Q: Which surface of the target, adenosylcobinamide kinase from Carboxydocella, does this minibinder cover?

Target sequence: MPGEKILVVGGIRSGKSKWAEKLASSDRQVVYIATAQVWDEEMARRVNEHKIRRPSHWQTVEEPQKIACILNELNQWDVQPTVLIDCLTLWVTNLLLSEMNLEKEFADLVQTIKTYQGKVILVSNEVGLGGIASNQLTRTFGDALGTLHQLLGEICNKVYFVWCGIAIDIKKHGERI

Starting binder: SRRERRLLREIIREFRRYSRDPDDFIEFLQDPEEFLRRNPREFGELGRAFRRYLRRLEELASQ

This is the structural model for those sequences.
């Protein structure tokens, strides 16, 4: 049986990353994929400060774009680790900045996650509940990220919505469309 | 559209100079003018990019 696939979506400062880390906290082998692209020394310091809050035995991989490639490589290991991807929000911004074909990259990631034998936890931001839907930037980005969330919602065993520090599995309590 | 994605890409390029925190980015998208108002000197280039973005949207709406 392949490992569980879990999507964690939350708003600004909802506790979404903390919940995702808790879901992986008892796993023996965890690979944390950071999608943040570090540009200068000031940003590297901020990223490192965030990094110290994770268990020291986790392996950290900094990969802004090729997360499907990382999953494919990990799938060749004798024992597939739990993979925590933090986060899809920044991953999509990286793809947009590099002028990638979003539809192709989304499909590739979804298929790679489906075939990955280990557990996968994906962290992302909710867009739209903040009430600025008339802004074209929000609509354009929200359409892209929302499309990715729907694709992942189809294949994930659990989809957590995190709000006010509380997580609920909305796939258990909701209807799929 | 491709044009809307190009405009968004320009904003992302400028925003990254100031923050890599996804929460900051979503906060900006939700209310760009309020976000920019908080630290106008720090976000000067981002503010200019956002104003160019708005002008290009107005031009498209007038065609």
């Amino acid at each position: 049986m392949p490992g569980e696939k879990i999507l964690v979506v939350g708003g600004i400062r909802s506790g979404k990353s903390k919940w995702a880390e808790k879901l992986a906290s008892s796993d023996r082998q965890v690979v944390y994929i950071a999608t943040a692209q570090v540009w200068d020394e000031e940003m590297a310091r901020r990223v490192n400060e965030h990094k110290i809050r994770r268990p020291s035995h986790w392996q950290t991989v900094e990969e802004p774009q090729k997360i499907a490639c990382i999953l494919n490589e990990l799938n060749q290991w004798d024992v597939q680790p739990t993979v925590l991807i933090d986060c899809l929000t920044l991953w999509v911004t990286n793809l947009l900045l590099s002028e990638m074909n979003l539809e192709k990259e989304f499909a590739d990631l979804v298929q790679t996650i489906k075939t990955y034998q280990g557990k996968v936890i994906l962290v992302s931001n909710e867009v739209g509940l903040g009430g600025i839907a008339s802004n074209q930037l929000t609509r354009t980005f929200g359409d892209a990220l929302g499309t990715l969330h729907q694709l992942l919602g189809e294949i994930c065993n659990k989809v957590y919505f995190v709000w006010c520090g509380i997580a609920i599995d909305i796939k258990k309590h909701g209807e799929r469309i | 559209s491709r044009r809307e994605r190009r405009l968004l890409r320009e904003i992302i390029r400028e925003f990254r100079r100031y923050s890599r925190d996804p929460d900051d980015f979503i906060e900006f998208l939700q209310d760009p003018e309020e976000f920019l108002r908080r630290n106008p000197r720090e976000f000067g280039e981002l503010g200019r990019a956002f104003r160019r973005y708005l002008r290009r949207l107005e031009e498209l709406a007038s065609q």

A: It covers a largely hydrophobic patch on the target helices carrying T89 to L97 and Q136 to F141, bordered by loops around I12, Q37 and N135. The binder's first two helices make most of the contacts, and its fourth lies beside target L137. All structures and binding effects here come from computer prediction, not from experiment.

Q: How does the binder fare with R16M in helix 1 and F25N in helix 2?

A: That mutant ranks far worse. In the template, the best design so far, R16 hydrogen-bonds to target Q37, T93 and N94, while F25 rests against target T93 and F141. The mutant has no reliable placement. Methionine cannot replace those bonds and asparagine is a poor partner for an aromatic ring, so either edit could be responsible.

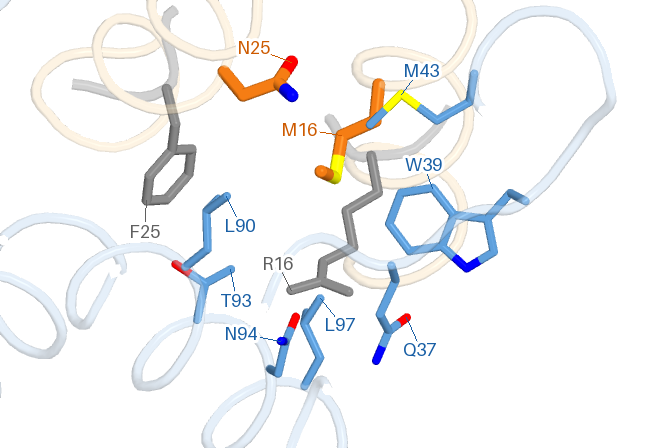
R16M and F25N near target Q37, T93 and N94, with old side chains gray, new ones orange and target residues blue. Each close-up shows one of several predicted models, with close polar atoms joined by dashes; some don't hold up in repeat predictions, and the text doesn't count them.

Q: What about I12S, R13K and R17K, all in helix 1?

A: They are predicted to diminish binding greatly, leaving the binder's position uncertain. Binder I12 sits against target T93 and L96, whereas binder R13 only grazes L97 and R17 has no steady partner. Trading a hydrophobic contact for a small polar serine is the likeliest cause, though it is not isolated.

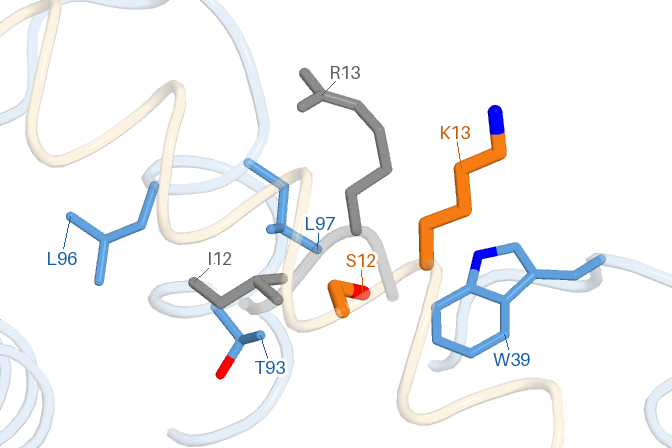
I12S and R13K beside target T93, L96 and L97.

Q: And L8P in helix 1 with Y53W in helix 4?

A: This mutant is far inferior by the score. Binder L8 touches target T140 and F141, and Y53 lies against target L137 while hydrogen-bonding to its backbone. No dependable complex emerges after the edits. Proline may disrupt the helix, and tryptophan may be too bulky.

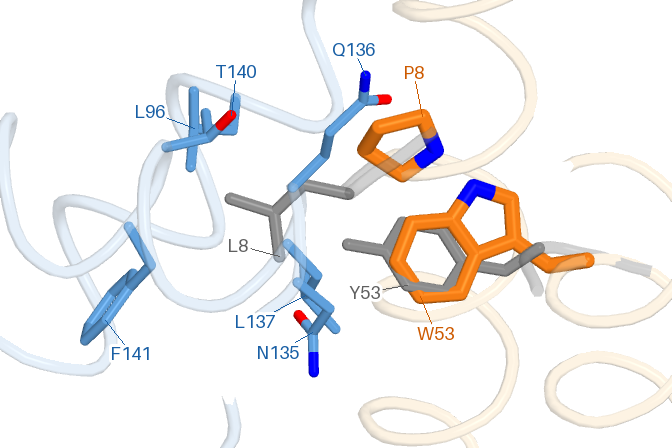
Y53W and L8P around target L137, T140 and F141.

Q: What comes of D24N in helix 2, plus E42R and Y53F in helix 4?

A: The mutant ranks worse. Neutral N24 gives up the salt bridge to target R13. F53 still touches target L137 but lacks the hydroxyl that bonds to its backbone. Binder position 42 makes no steady contact either way, so the lost polar links are plausible causes, with their shares unknown.

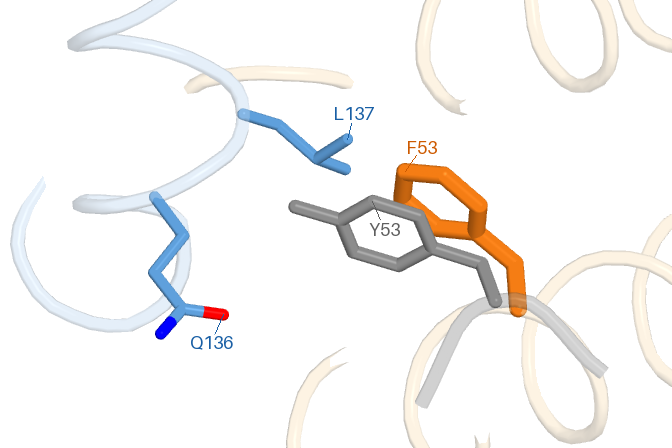
Y53F next to target Q136 and L137.

Q: Take E27V in helix 2 with L57K in helix 4.

A: A weaker binder is expected. V27 keeps contact with target I12 but cannot pair with target R13, and K57 only brushes Q136, where leucine sits snugly. Binder I26 also loses target T89 and F141. Again the loss of an acid facing target R13 accompanies a decline, though other changes come with it.

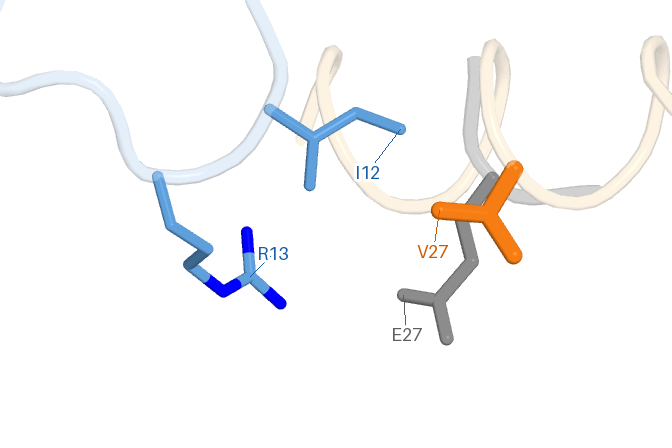
E27V facing target I12 and R13.

Q: Suppose R9Y, D23E and Y53K are combined, in helices 1, 2 and 4.

A: They rank far worse. Binder D23 touches target I12, hydrogen-bonds to N125 and the R13 backbone, and forms a salt bridge with K16. Glutamate keeps only the bridge, suggesting that length matters here as well as charge. Y9 loses target L96 and the salt bridge to E99, and K53 leaves L137. Binder P22 also slips off target C87 and T89.

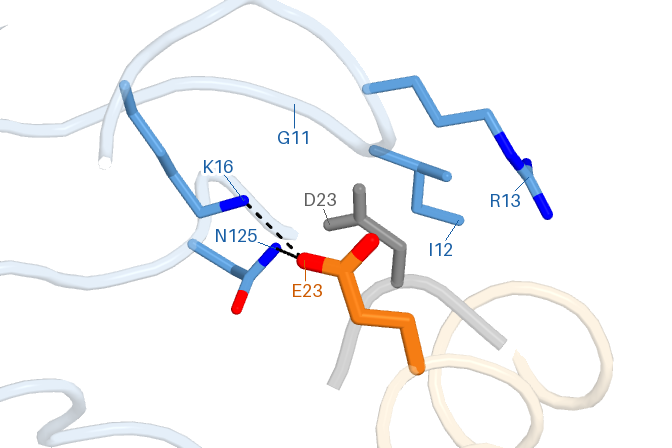
D23E among target I12, R13, K16 and N125.

Q: How do R5L and R17W in helix 1 compare?

A: The mutant ranks about level with the template, which stays. Binder R5 touches target L96 and L102 and pairs with E103, while leucine merely skims L96 and T140. W17 reaches target M43 and R46, where arginine has no steady contact. The gain may offset the loss, or neither may matter much.

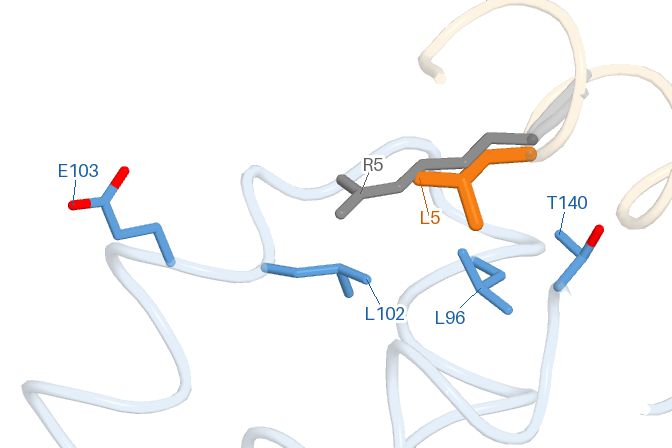
R5L near target L96, L102, E103 and T140.

Q: And R9E with R17S, in the same helix?

A: These are predicted to diminish binding. E9 still lies against target L96 and L97, but an acid now replaces the salt-bridge partner of target E99, which probably costs something. S17 hardly reaches target M43. Elsewhere, binder E4 loses its hydrogen bond to target Q136, and R5 gains one to the M100 backbone.

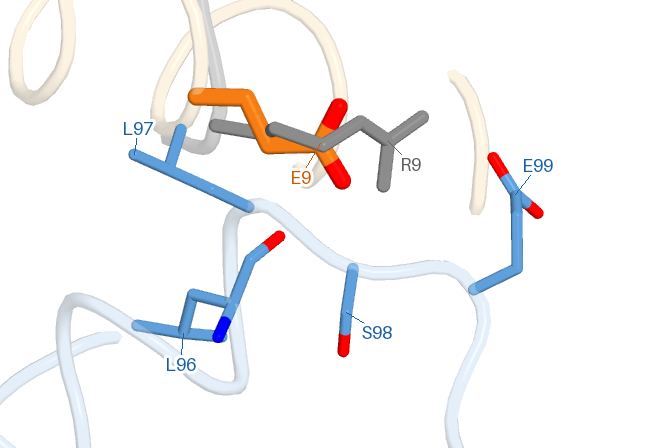
R9E beside target L96, L97 and E99.

Q: What happens with R20K in the first loop, and E27Q and L29H in helix 2?

A: The mutant is much inferior by the score, and its placement is unresolved. In the template, R20 touches target W39 and M43, E27 pairs with target R13, and L29 nestles against L137 and F141. Glutamine removes a charge and histidine brings polarity to a hydrophobic spot, but their effects cannot be separated from that of R20K.

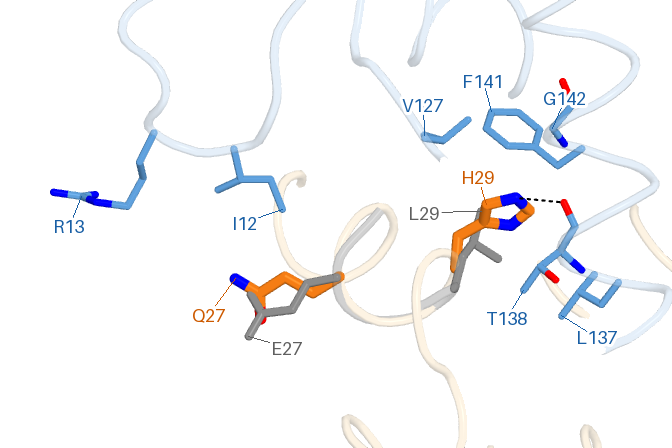
L29H and E27Q with target I12, R13, L137 and F141.

Q: Consider F25L in helix 2 with D31S in the following loop.

A: It ranks worse. L25 retains target T93 but loses F141, and S31 just brushes T138, where aspartate has no steady contact. The binder shifts, gaining a salt bridge from its D21 to target R46 while its I12 leaves target T93. The phenyl ring may help hold the binder in register.

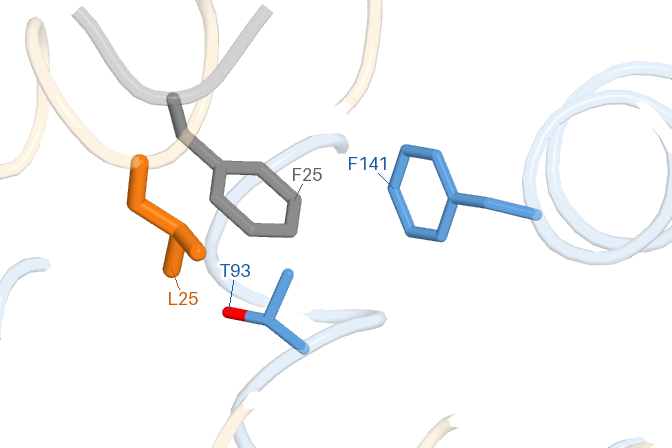
F25L by target T93 and F141.

Q: What about I11V and R13F in helix 1, with Y53A in helix 4?

A: This mutant is superior by the score and becomes the template. F13 settles against target L97, which arginine only grazes. A53 still touches target L137 without the backbone hydrogen bond, while V11 has less contact with L137 than isoleucine does. Binder F50 gains target N135, and L29 loses L137. A new hydrophobic contact or relief of crowding could explain the gain, but no edit is isolated. Evidently the tyrosine's hydrogen bond is dispensable in this combination.

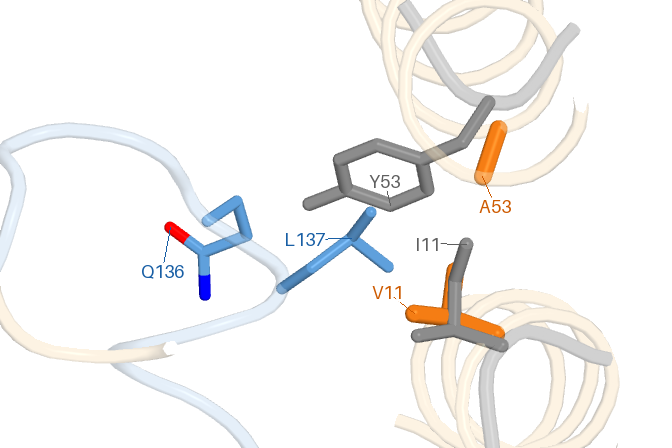
Y53A and I11V near target Q136 and L137.

Q: On that template, what do F50Y and L54T do in helix 4?

A: They are predicted to boost binding, and both are carried forward. Y50 keeps its ring against target L137 and turns a simple contact with N135 into a hydrogen bond. T54 leaves N135 and only skims L137. Binder V11 closes up on target L137, D24 pairs with target R13, and L29 makes a backbone-to-backbone hydrogen bond with target A133. The added hydroxyl may help, as may the room left by the smaller threonine.

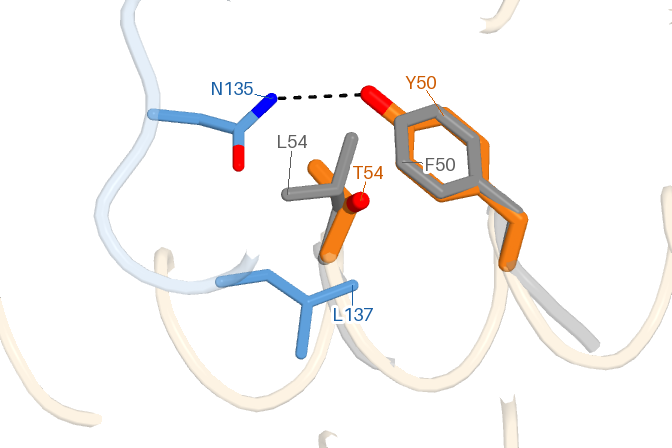
F50Y and L54T beside target N135 and L137.

Q: How about I12R in helix 1, R20K in the loop and D23Q in helix 2?

A: A much weaker binder is expected, with no trustworthy pose. Binder I12 now lies against target T93, L96 and L97, an unwelcoming place for a charge. Glutamine cannot keep D23's salt bridge to target K16, and lysine may not reproduce R20's hydrogen bond to the Q37 backbone. Any of these could contribute.

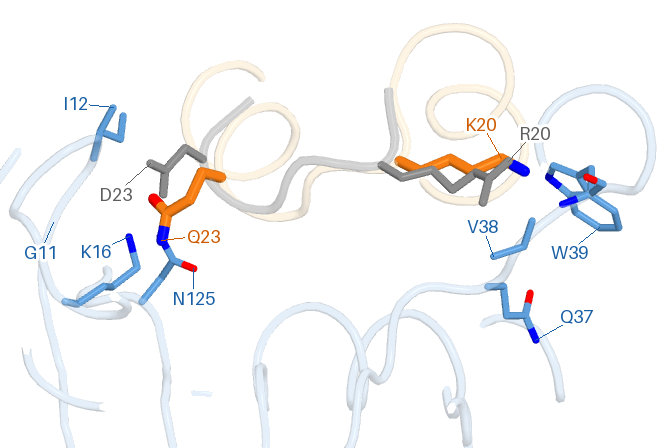
R20K and D23Q laid onto the template's pose, near target K16, Q37, V38 and N125.

Q: And E4Y and R16V in helix 1, with R20L in the loop?

A: The mutant is inferior by the score. Y4 touches target Q136 just as glutamate does. V16 keeps target L97 and finds W39, while L20 moves from Q37 and V38 to M43. Both arginines' hydrogen bonds to target Q37 vanish, and the new hydrophobic contacts apparently do not compensate.

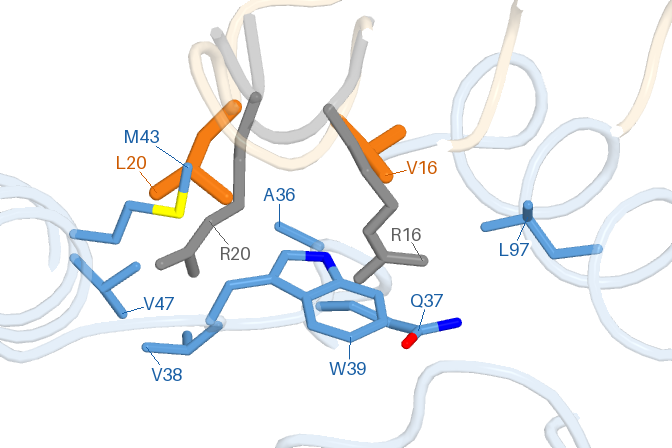
R20L and R16V around target Q37, W39, M43 and L97.

Q: What follows from R3E and V11I in helix 1, plus A53F in helix 4?

A: It ranks worse. Binder position 3 has no steady contact either way, I11 touches target L137 as valine does, and F53 adds Q136 to its L137 contact. Binder R16 gains hydrogen bonds to target T93 and N94, but L29 and Q30 lose their backbone bonds to target A133. Extra bulk around L137 may push the binder away from that loop.

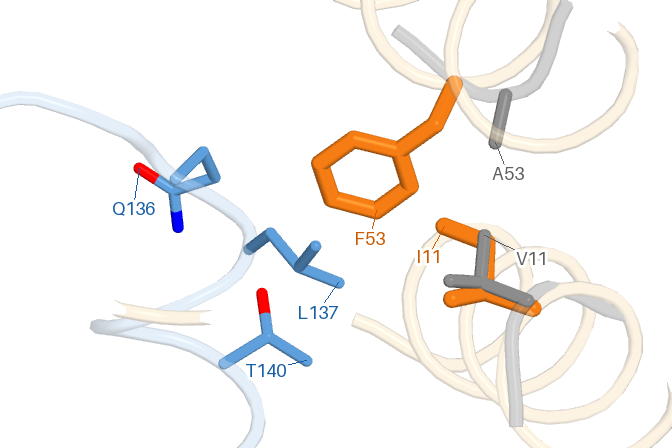
A53F and V11I next to target Q136, L137 and T140.

Q: How does the pair L8R and R9Y fare in helix 1?

A: The predicted loss of binding is large. Binder L8 fits among target L96, L137, T140 and F141, whereas arginine reaches only Q136 and L137. Y9 keeps target L96 but loses the L97 backbone bond and the E99 salt bridge. Binder R5 also leaves target L96 and L102. The pair seems to put a charge in a greasy hollow while removing one from where it has a partner.

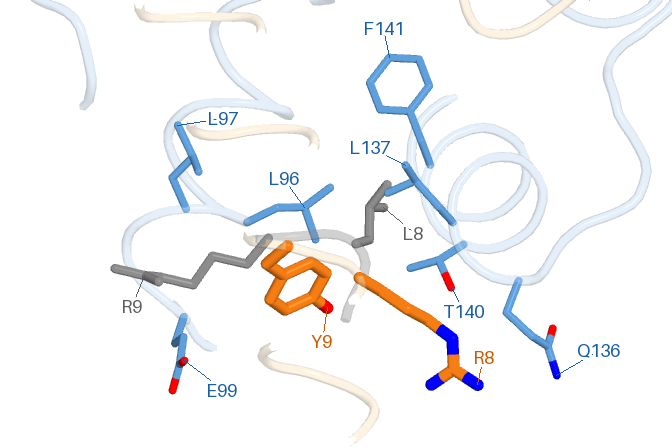
L8R and R9Y among target L96, L97, E99, L137 and F141.

Q: What about P22D and F25Y in helix 2?

A: They rank far worse, and the binder cannot be placed with confidence. Its P22 rests against target C87, T89 and L90, and F25 against T93 and F141. Both edits add polar groups to close contacts, where shedding water is probably costly.

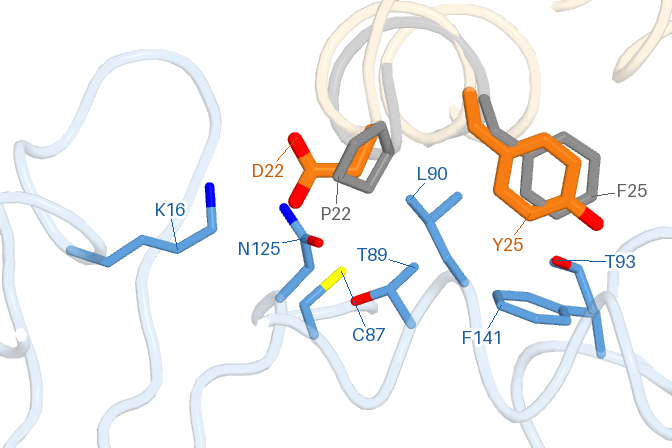
P22D and F25Y with target C87, T89, L90, T93 and F141.

Q: And V11M, I26S and P32E, in helices 1, 2 and 3?

A: This mutant is expected to bind far more weakly, and has no settled position. In the template, V11 touches target L137, I26 sits among target I12, T89 and N125, and P32 touches A133. Serine may leave a cavity, methionine may crowd L137, and glutamate may alter the start of helix 3. Which matters most is unclear.

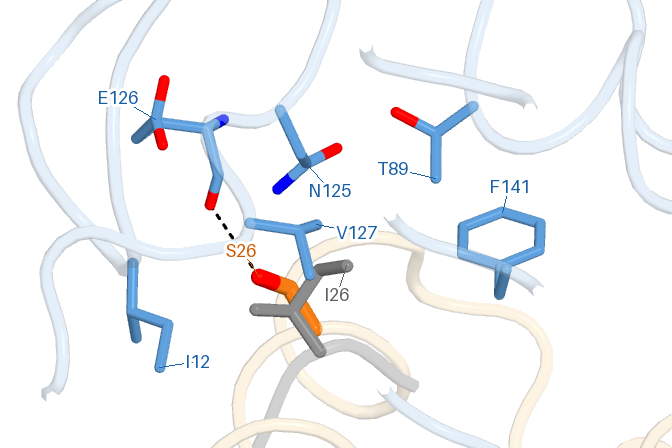
I26S beside target I12, T89 and N125.

Q: Which design comes out best overall?

A: The one carrying I11V, R13F, F50Y, Y53A and L54T. It ranks better than the start, and its predicted interface is confident.

Final binder: SRRERRLLREVIFEFRRYSRDPDDFIEFLQDPEEFLRRNPREFGELGRAYRRATRRLEELASQ

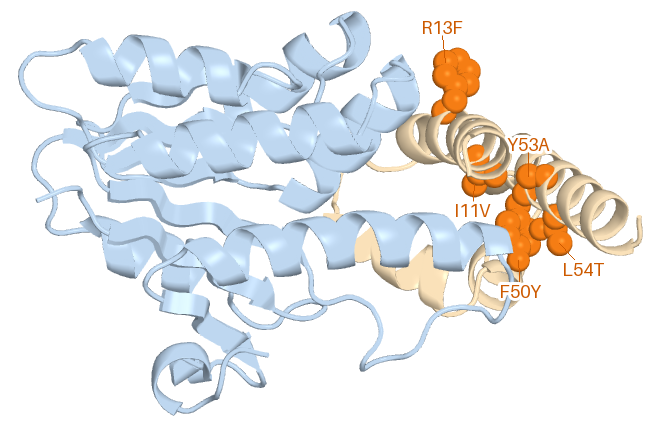
The whole final complex, with the target pale blue, the binder pale orange and side chains that differ from the start as orange spheres.

Q: What does this target want from a binder?

A: The predictions favor a hydrophobic center with matched polar groups around it, although edits come in groups and each position's role is inferred. Binder L8, I12, F25 and L29 cover the target patch around T93, L96 and F141, with F13 against L97. Nonpolar P22 and I26 extend that cover toward target T89.

At the rim, the favored design has a short acid at binder position 23 for target K16 and N125, and acids at 24 and 27 for target R13. Arginine at 9 meets target E99, and arginines at 16 and 20 bond to target Q37. Around target L137, the preferred combination is small side chains at binder 11, 53 and 54, with tyrosine at 50 bonding to target N135 and the binder backbone close to A133.

The predictions argue against polar or charged replacements in the center, proline within helix 1, stripping the rim of its charges and hydrogen bonds, and adding bulk beside target L137.